Scientist: The target is a DUF1934 domain-containing protein from Brevibacillus: MQDVLLDLHSKQRSGGQLEEVTQRYHSKAVAKPSGWFFSYHESIGDVGEVRTVLKISDAEVTILRQGSLEMKQRFQSGVSTESIYHSPFGRFRMKVHTRRMQVTKEGNRPTAVDISYQLWLNDAYVGEVDLAFQLDWR

The starting nanobody, numbered sequentially along its chain, is: QVQLVESGGGLVQPRGSLRLSCAASGFLGFYPYISWYRQAPGKEREMVSTIITIDDSTNYSDSVKGRFTISRDNAKNTVYLHMNSLKPEDTAVYYCNAEGLFGSPWGQGTQVTVSS

Predicted structure:
């Protein structure tokens, strides 16, 4: 396993409003035949600890959260995916339509991921999201 | 991320009423759950009530059921806690929290004191 600094910049658009969030995580990276896996911890309010895995492959990126909050988002350009979002307060069907996904590499190692997608919860349109991951290898 | 500001706290007599407000700086669409928490001196922060932003369904802790009501005004991006039949054990700092897909901001809190 290798230590990799993970910076996440999120832009969220809903109802004519734009929000931006920047977060930094200390991740452990593992290479497998299917792609790279980056594991890190998130604390989300009082709902508890969340273990998060970012999986990066040539055609697909997955974000998996497990713990007090559970969700799986799978991103593939031009593809709509569905999953269940679980929290202590209830659950929603989550639909994601990936408009664009790009993985940037140096050699065999990813250094950035850019994703643009649309989000629905229980069939209600929520808005659009841009995710920008930066991976700082040491 | 969205910023949350609580207001409406104060000193109140037992069996009295207060309305707390949680004003959000923007849309709450990416925040499926908006909750009120409270923290009394020397105790851990505890959930009081939650509203689900998609359909306005609500949940309450047993200690406040039937006395407190959570509601929302989408036009004002504001969540309310209507507190009735207040008791001395309701004395606490009340916090607003938005559970979001990209972060879970907290307000700074508003003090509620129920005199004996």
């Amino acid at each position: 396993m290798q230590d990799v600094l993970l910076d996440l910049h999120s832009k969220q658009r809903s109802g004519g409003q734009l929000e931006e969030v920047t977060q930094r995580y200390h991740s452990k990276a593992v290479a497998k035949p299917s792609g790279w896996f980056f594991s890190y911890h998130e604390s989300i309010g009082d709902v508890g600890e969340v273990r998060t895995v970012l999986k990066i492959s040539d055609a697909e990126v997955t974000i998996l959260r497990q713990g007090s909050l559970e969700m799986k988002q799978r991103f593939q350009s031009g593809v709509s995916t569905e999953s269940i979002y679980h929290s202590p307060f209830g659950r929603f069907r989550m639909k994601v339509h990936t408009r664009r996904m790009q993985v940037t590499k140096e050699g065999n190692r990813p250094t950035a991921v850019d994703i643009s997608y649309q989000l629905w919860l229980n069939d209600a349109y929520v808005g659009e999201v841009d995710l920008a991951f930066q991976l700082d290898w040491r | 991320q969205v910023q949350l500001v609580e207001s409406g706290g104060g000193l109140v007599q037992p069996r009295g009423s207060l309305r707390l407000s949680c004003a959000a700086s923007g849309f709450l669409g990416f925040y499926p759950y908006i909750s009120w928490y409270r923290q009394a001196p020397g105790k851990e922060r505890e959930m009081v009530s939650t509203i689900i932003t998609i359909d306005d369904s609500t949940n309450y802790s047993d200690s406040v059921k039937g006395r407190f009501t959570i509601s929302r005004d989408n036009a004002k991006n504001t969540v309310y806690l209507h507190m009735n039949s207040l008791k001395p054990e309701d004395t606490a700092v009340y916090y607003c929290n938005a559970e979001g897909l990209f972060g879970s901001p907290w307000g700074q809190g508003t003090q509620v004191t129920v005199s004996s």

Colleague: All the structures and binding outcomes here come from computational prediction rather than measurement.

Scientist: How would you describe the impact of Tyr33→Asp, in the nanobody's CDR1?

Colleague: Strongly negative, by prediction. Tyr33 lies against the target's Ser87, Phe89, Gly90 and Phe92, hydrogen bonding to Ser87 and the Gly90 backbone. The mutant cannot be placed reliably, probably because a short, charged aspartate covers that aromatic patch poorly. The starting design remains our reference.

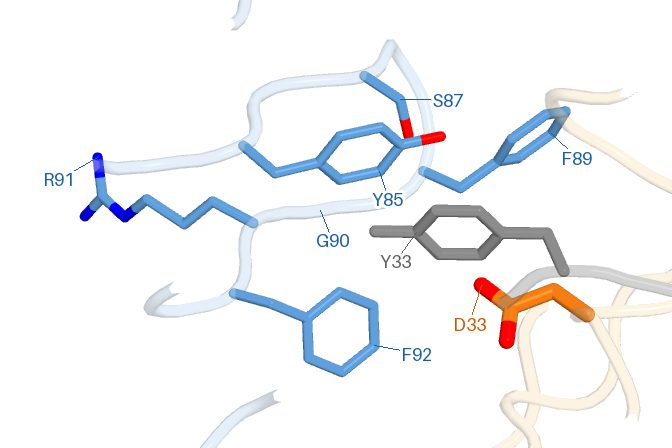
Tyr33→Asp is overlaid on the reference pose near the target's Ser87, Phe89 and Phe92, with the old side chain gray, the new one orange and target residues blue. Each close-up shows one of several predicted models, with close polar atoms joined by dashes; the text counts only contacts that most of the models share.

Scientist: Can you tell me whether Tyr33→Trp improves or worsens binding?

Colleague: Neither; the prediction looks neutral, so the reference stands. Tryptophan loses both hydrogen bonds but covers the same patch and reaches the target's Tyr85 and Arg91. Elsewhere, the nanobody's Phe27 gains a backbone hydrogen bond to target Gln17. Added contact may offset what is lost.

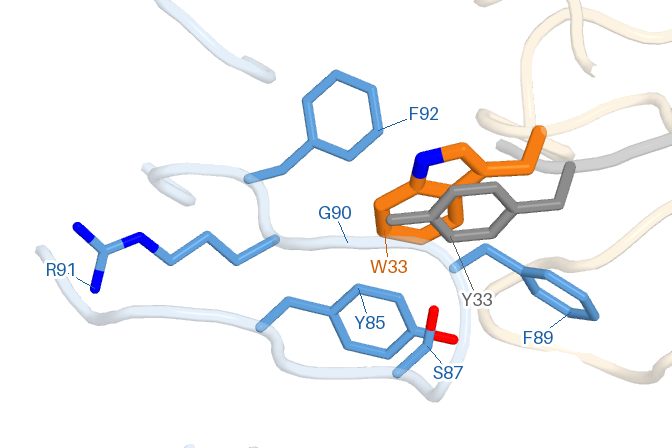
Tyr33→Trp is shown with the target's Tyr85, Ser87, Phe89, Arg91 and Phe92.

Scientist: Is the mutant combining Tyr33→Asp with Phe102→Leu better, worse or the same as the reference?

Colleague: Far worse in the prediction, with no dependable pose. Phe102, in CDR3, rests on the target's Ser10, Gln12, Val129 and Leu131. Leucine might fill that space less fully, but Tyr33→Asp is already very damaging alone, so we learn little about position 102.

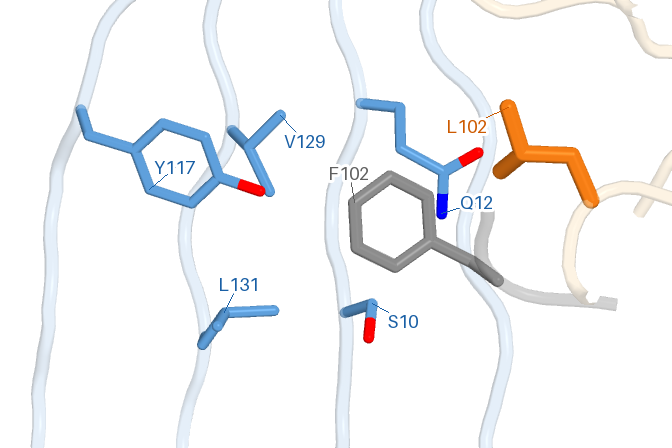
Phe102→Leu is overlaid on the reference pose beside the target's Ser10, Gln12, Val129 and Leu131.

Scientist: True or false: Ser35→Asp in CDR1 with Thr50→Pro in CDR2 strengthens binding.

Colleague: False; predicted binding gets much weaker, and the pose becomes uncertain. Both original residues only graze the target's Phe89, so lost contacts hardly explain it. A proline in a strand or a poorly accommodated charge could disturb the nanobody's fold, but we cannot separate the two.

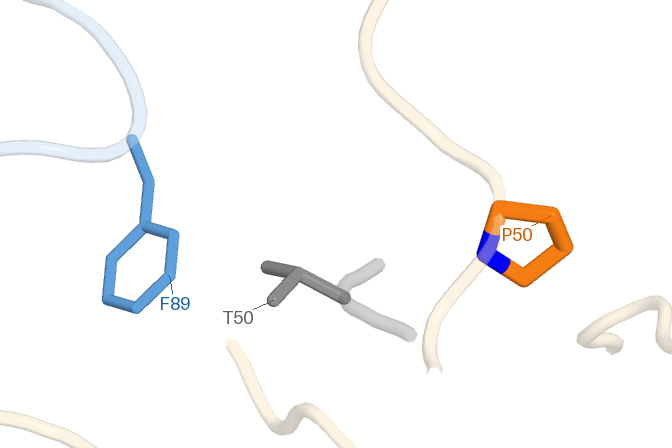
Thr50→Pro is overlaid on the reference pose next to the target's Phe89.

Scientist: What is the impact of Phe30→Gln together with Ile52→Val?

Colleague: Very negative, most likely; no convincing complex is predicted. In CDR1, Phe30 spans the target's Gln12, Arg13, Leu119, Val126, Gly127 and Val129, while Ile52 in CDR2 touches target Phe92. Both mutations remove nonpolar surface, and either could be responsible.

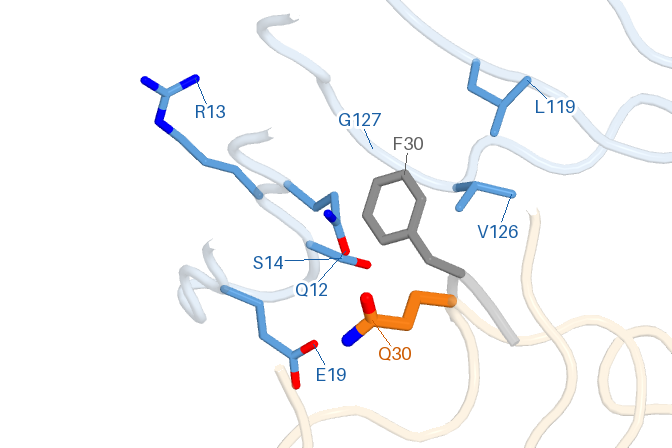
Phe30→Gln is overlaid on the reference pose among the target's Gln12, Arg13, Leu119 and Val126.

Scientist: Does Leu101→Ser, in CDR3, improve or worsen binding?

Colleague: It is predicted to worsen it. Leu101 sits against the target's Tyr85, and its backbone hydrogen bonds to target Arg65. Serine could in principle keep that bond, so the missing hydrophobic side chain is the likelier cause, though the mutant's pose is too uncertain to check.

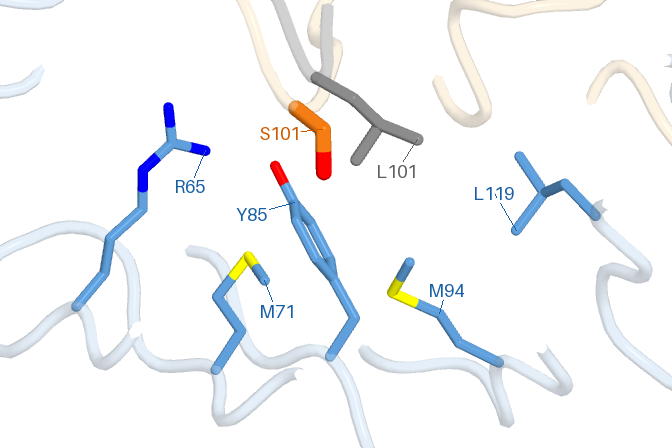
Leu101→Ser is shown with the target's Arg65, Tyr85, Met94 and Leu119.

Scientist: And is Leu101→Trp better, worse or the same?

Colleague: Far worse, as modelled, again without a trustworthy pose. Tryptophan is hydrophobic, but may be too bulky to fit beside the target's Tyr85 while the backbone reaches Arg65. Taken with serine, this suggests a site that needs a nonpolar side chain of about leucine's size.

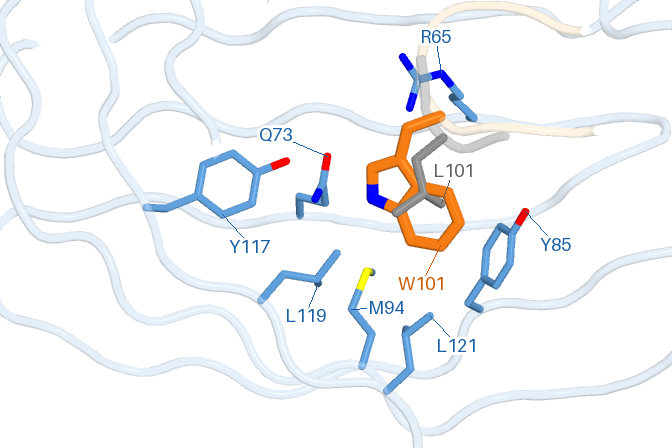
Leu101→Trp is shown with the target's Arg65, Tyr85, Met94 and Tyr117.

Scientist: True or false: Pro32→Leu, in CDR1, strengthens binding.

Colleague: True; predicted binding improves greatly, and this mutant becomes the reference. Proline touches only the target's Phe92, whereas leucine also reaches Tyr85 and Leu121, apparently filling out a hydrophobic cluster. Removing proline may also free the loop: the nanobody's Phe30 moves off target Leu119 and Val126 toward Gln17, Leu18 and Glu19.

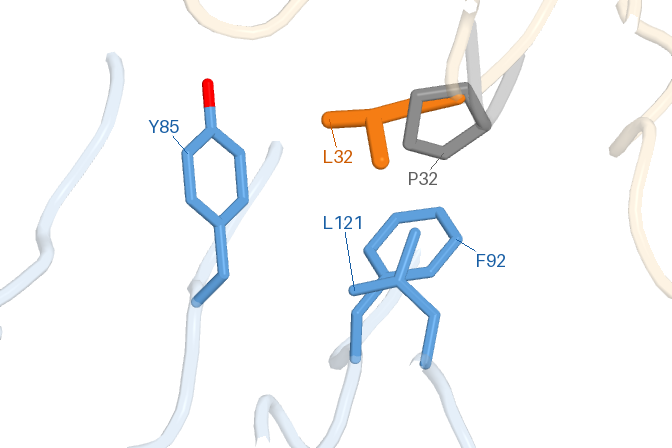
Pro32→Leu is shown with the target's Tyr85, Phe92 and Leu121.

Scientist: With Leu32 in place, how would you describe Tyr33→Glu plus Phe102→Leu?

Colleague: Strongly negative, most likely, with no reliable pose predicted. In this reference, Tyr33 contacts the target's Ser87, Phe89 and Phe92. Phe102 lies on target Leu8, Ser10 and Leu131, with a backbone hydrogen bond to Gln23. Glutamate may suit the aromatic patch as poorly as aspartate, but the leucine could also contribute.

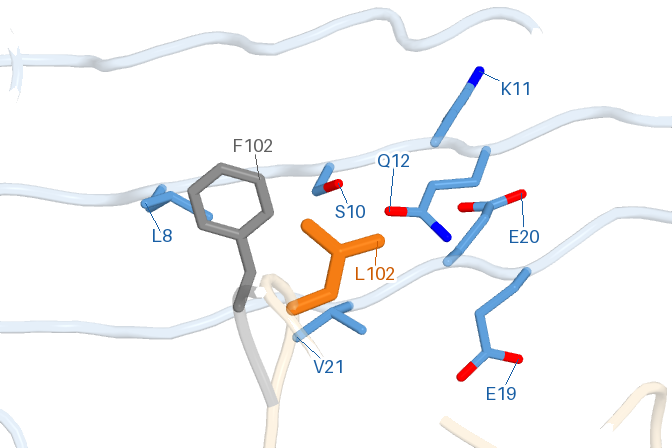
Phe102→Leu is overlaid on the reference pose near the target's Leu8, Ser10 and Gln12.

Scientist: Can you tell me whether Gly100→Met, in CDR3, helps or hurts?

Colleague: The prediction says it hurts, so we keep glycine, which only brushes the target's Tyr85. Methionine adds contact with target Gln12 and Val21, but the nanobody's Tyr31 loses its hydrogen bond to target Glu19, and the N-terminal contacts rearrange. The new bulk may push its neighbours out of position.

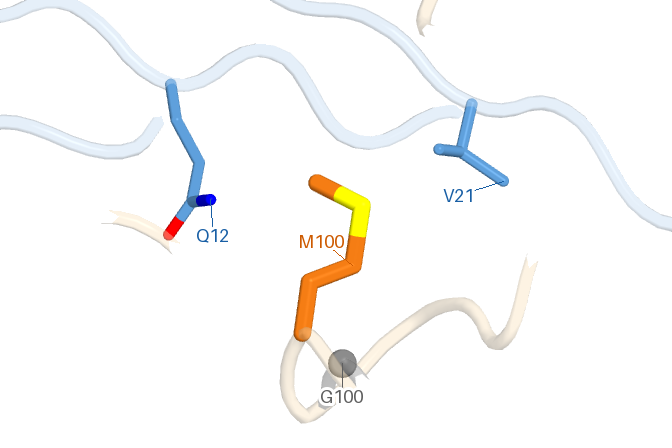
Gly100→Met is shown with the target's Gln12 and Val21.

Scientist: Is Ile54→Leu, in CDR2, better, worse or the same?

Colleague: About the same in the prediction, and it is not carried forward. Leucine keeps isoleucine's contact with the target's Leu121 and adds Asn122, while the nanobody's Leu32 loses touch with Leu121. It looks like an even trade between similar hydrophobic shapes.

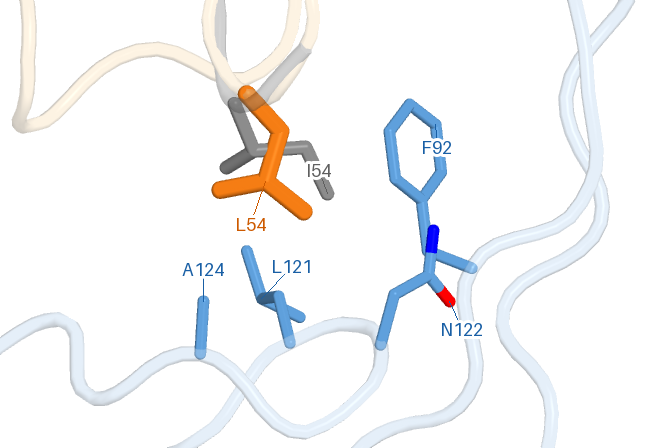
Ile54→Leu is shown with the target's Phe92, Leu121, Asn122 and Ala124.

Scientist: True or false: Leu32→His with Glu99→Asp strengthens binding.

Colleague: False; binding is predicted to be much weaker, and no clear pose emerges. Histidine brings polarity to where leucine meets the target's Tyr85, Phe92 and Leu121. Aspartate shortens a CDR3 side chain that touches target Ile44. I suspect the histidine, but the pair cannot establish that.

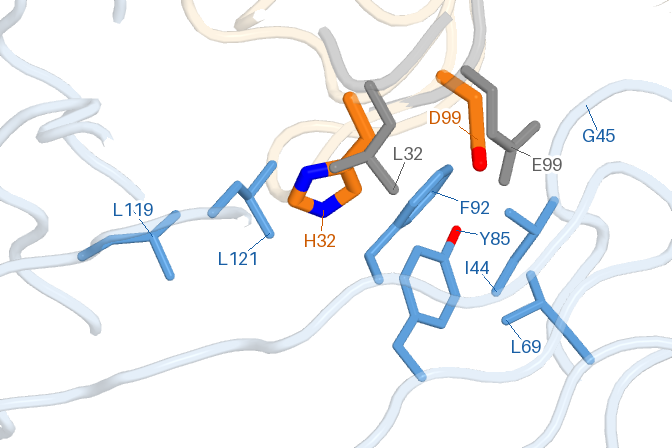
Leu32→His and Glu99→Asp are shown with the target's Ile44, Tyr85, Phe92 and Leu121.

Scientist: What is the impact of Leu32→Glu by itself?

Colleague: Very negative, according to the prediction, and the nanobody finds no settled position. Pressing a carboxylate against the target's Tyr85, Phe92 and Leu121 would probably strip away its water with little in return. Proline is tolerated here and leucine does much better, which points to a need for nonpolar contact.

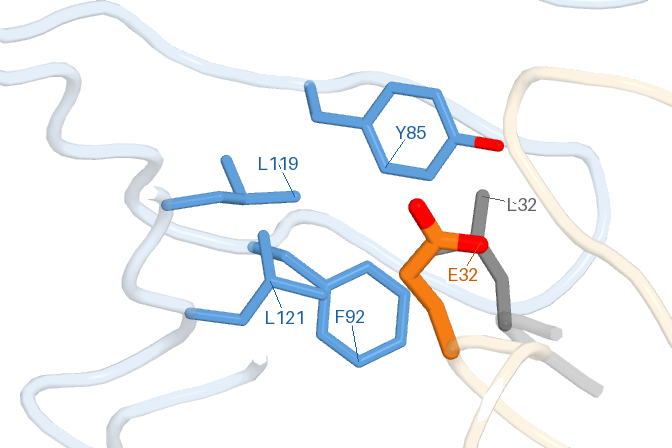
Leu32→Glu is shown with the target's Tyr85, Phe92, Leu119 and Leu121.

Scientist: Does Phe30→Gln alone improve or worsen binding?

Colleague: It worsens predicted binding sharply and leaves the pose unresolved. In this reference, Phe30 lies across the target's Gln12, Arg13, Ser14, Gln17, Leu18 and Glu19. Those are mostly polar, yet glutamine is no substitute. A broad ring can rest on backbone and the carbon portions of side chains, which may be what counts.

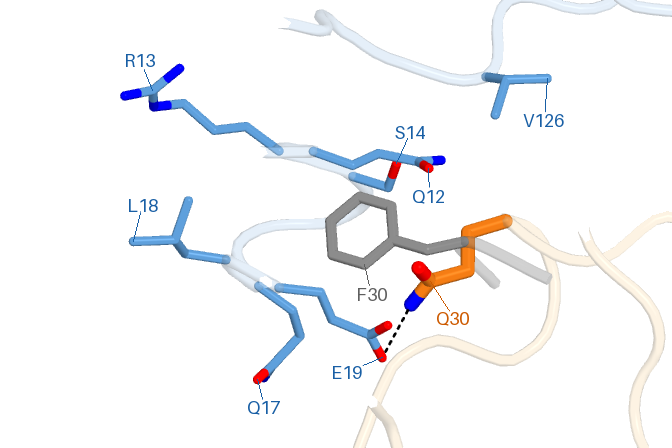
Phe30→Gln is shown with the target's Gln12, Arg13, Ser14, Gln17, Leu18 and Glu19.

Scientist: Is Tyr33→Phe better, worse or the same as the reference?

Colleague: Essentially the same, as computed, so tyrosine stays. Phenylalanine keeps the contacts with the target's Ser87, Phe89 and Phe92. Nearby, the nanobody's Glu99 gains a hydrogen bond to target Tyr85, and its Leu32 loses contact with Phe92. Together with tryptophan and aspartate, this suggests the ring matters more than the hydroxyl.

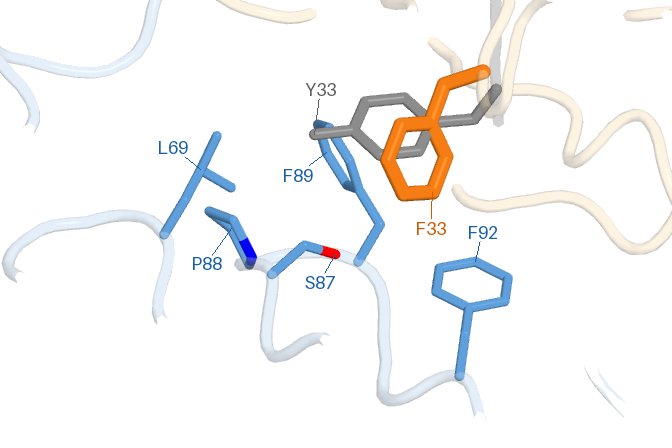
Tyr33→Phe is shown with the target's Ser87, Pro88, Phe89 and Phe92.

Scientist: True or false: Phe30→Lys with Phe102→Leu strengthens binding.

Colleague: False; predicted binding falls steeply, with no credible pose. The mutant gives up one ring on the target's strands around Gln12 and Glu19, and another against its Leu8, Ser10 and Leu131. Given the glutamine result, losing Phe30 could be enough, so the cost of Phe102→Leu remains unknown.

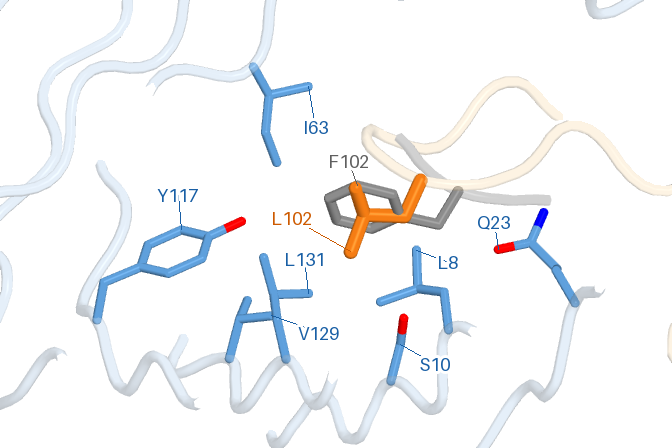
Phe102→Leu is shown with the target's Leu8, Ser10, Gln23 and Leu131.

Scientist: How would you describe the impact of Gly29→Lys in CDR1 with Glu99→His in CDR3?

Colleague: Strongly positive, by prediction, making this the new reference. Glycine scarcely reaches the target's Val126, while lysine lies against it and hydrogen bonds to Ser14. Histidine trades glutamate's contact with target Ile44 for Leu69 and Tyr85, also hydrogen bonding to the latter. The nanobody's Phe30 returns to target Leu119 as well. Both new side chains seem to combine packing with a polar bond, but neither can take the credit alone.

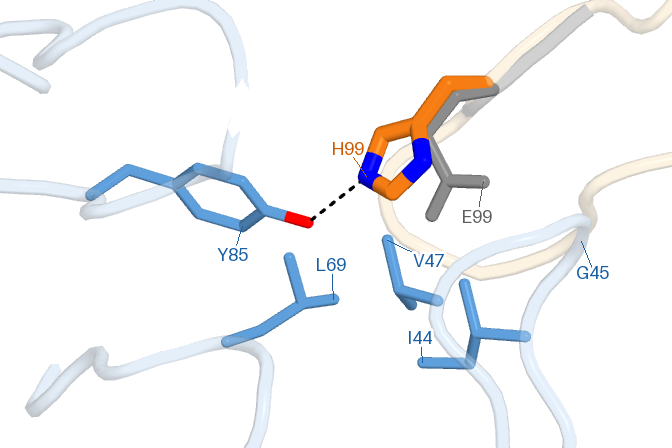
Glu99→His is shown with the target's Ile44, Leu69 and Tyr85.

Scientist: Which design is best overall?

Colleague: That last mutant, carrying Gly29→Lys, Pro32→Leu and Glu99→His. It is predicted to bind far better than the starting nanobody, with a confidently modelled interface.

Its sequence is: QVQLVESGGGLVQPRGSLRLSCAASGFLKFYLYISWYRQAPGKEREMVSTIITIDDSTNYSDSVKGRFTISRDNAKNTVYLHMNSLKPEDTAVYYCNAHGLFGSPWGQGTQVTVSS

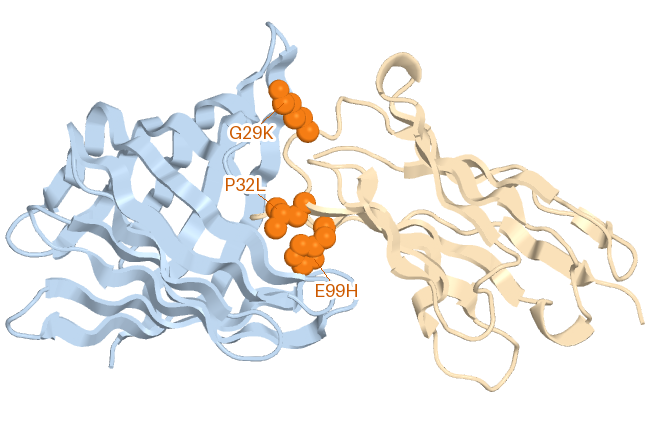
The final complex shows the target in pale blue and the nanobody in pale orange, with side chains that differ from the start as orange spheres.

Scientist: So what does this target want from a binder?

Colleague: The predictions favor well-fitted nonpolar side chains in CDR1 and CDR3. The nanobody needs leucine at 32 against the target's Tyr85, Phe92 and Leu121, and an aromatic ring at 33 against Phe89 and Phe92, with tyrosine, phenylalanine and tryptophan all comparable. Its Phe30 should cover the target surface around Gln12, Leu119 and Val126. Its Leu101 should sit on target Tyr85 and Met94, with a backbone hydrogen bond to Arg65.

The nanobody's Phe102, finally resting on target Leu8, Ile63 and Leu131, is sensible to keep, though it is never changed alone. Lys29 and His99 are favored as a pair, bonding to the target's Ser14 and Tyr85 respectively. Position 54 accepts isoleucine or leucine.

On the nanobody, the predictions argue against acidic residues at 32 or 33, losing the ring at 30, methionine's bulk at 100, anything much smaller or larger than leucine at 101, and combining Asp35 with Pro50.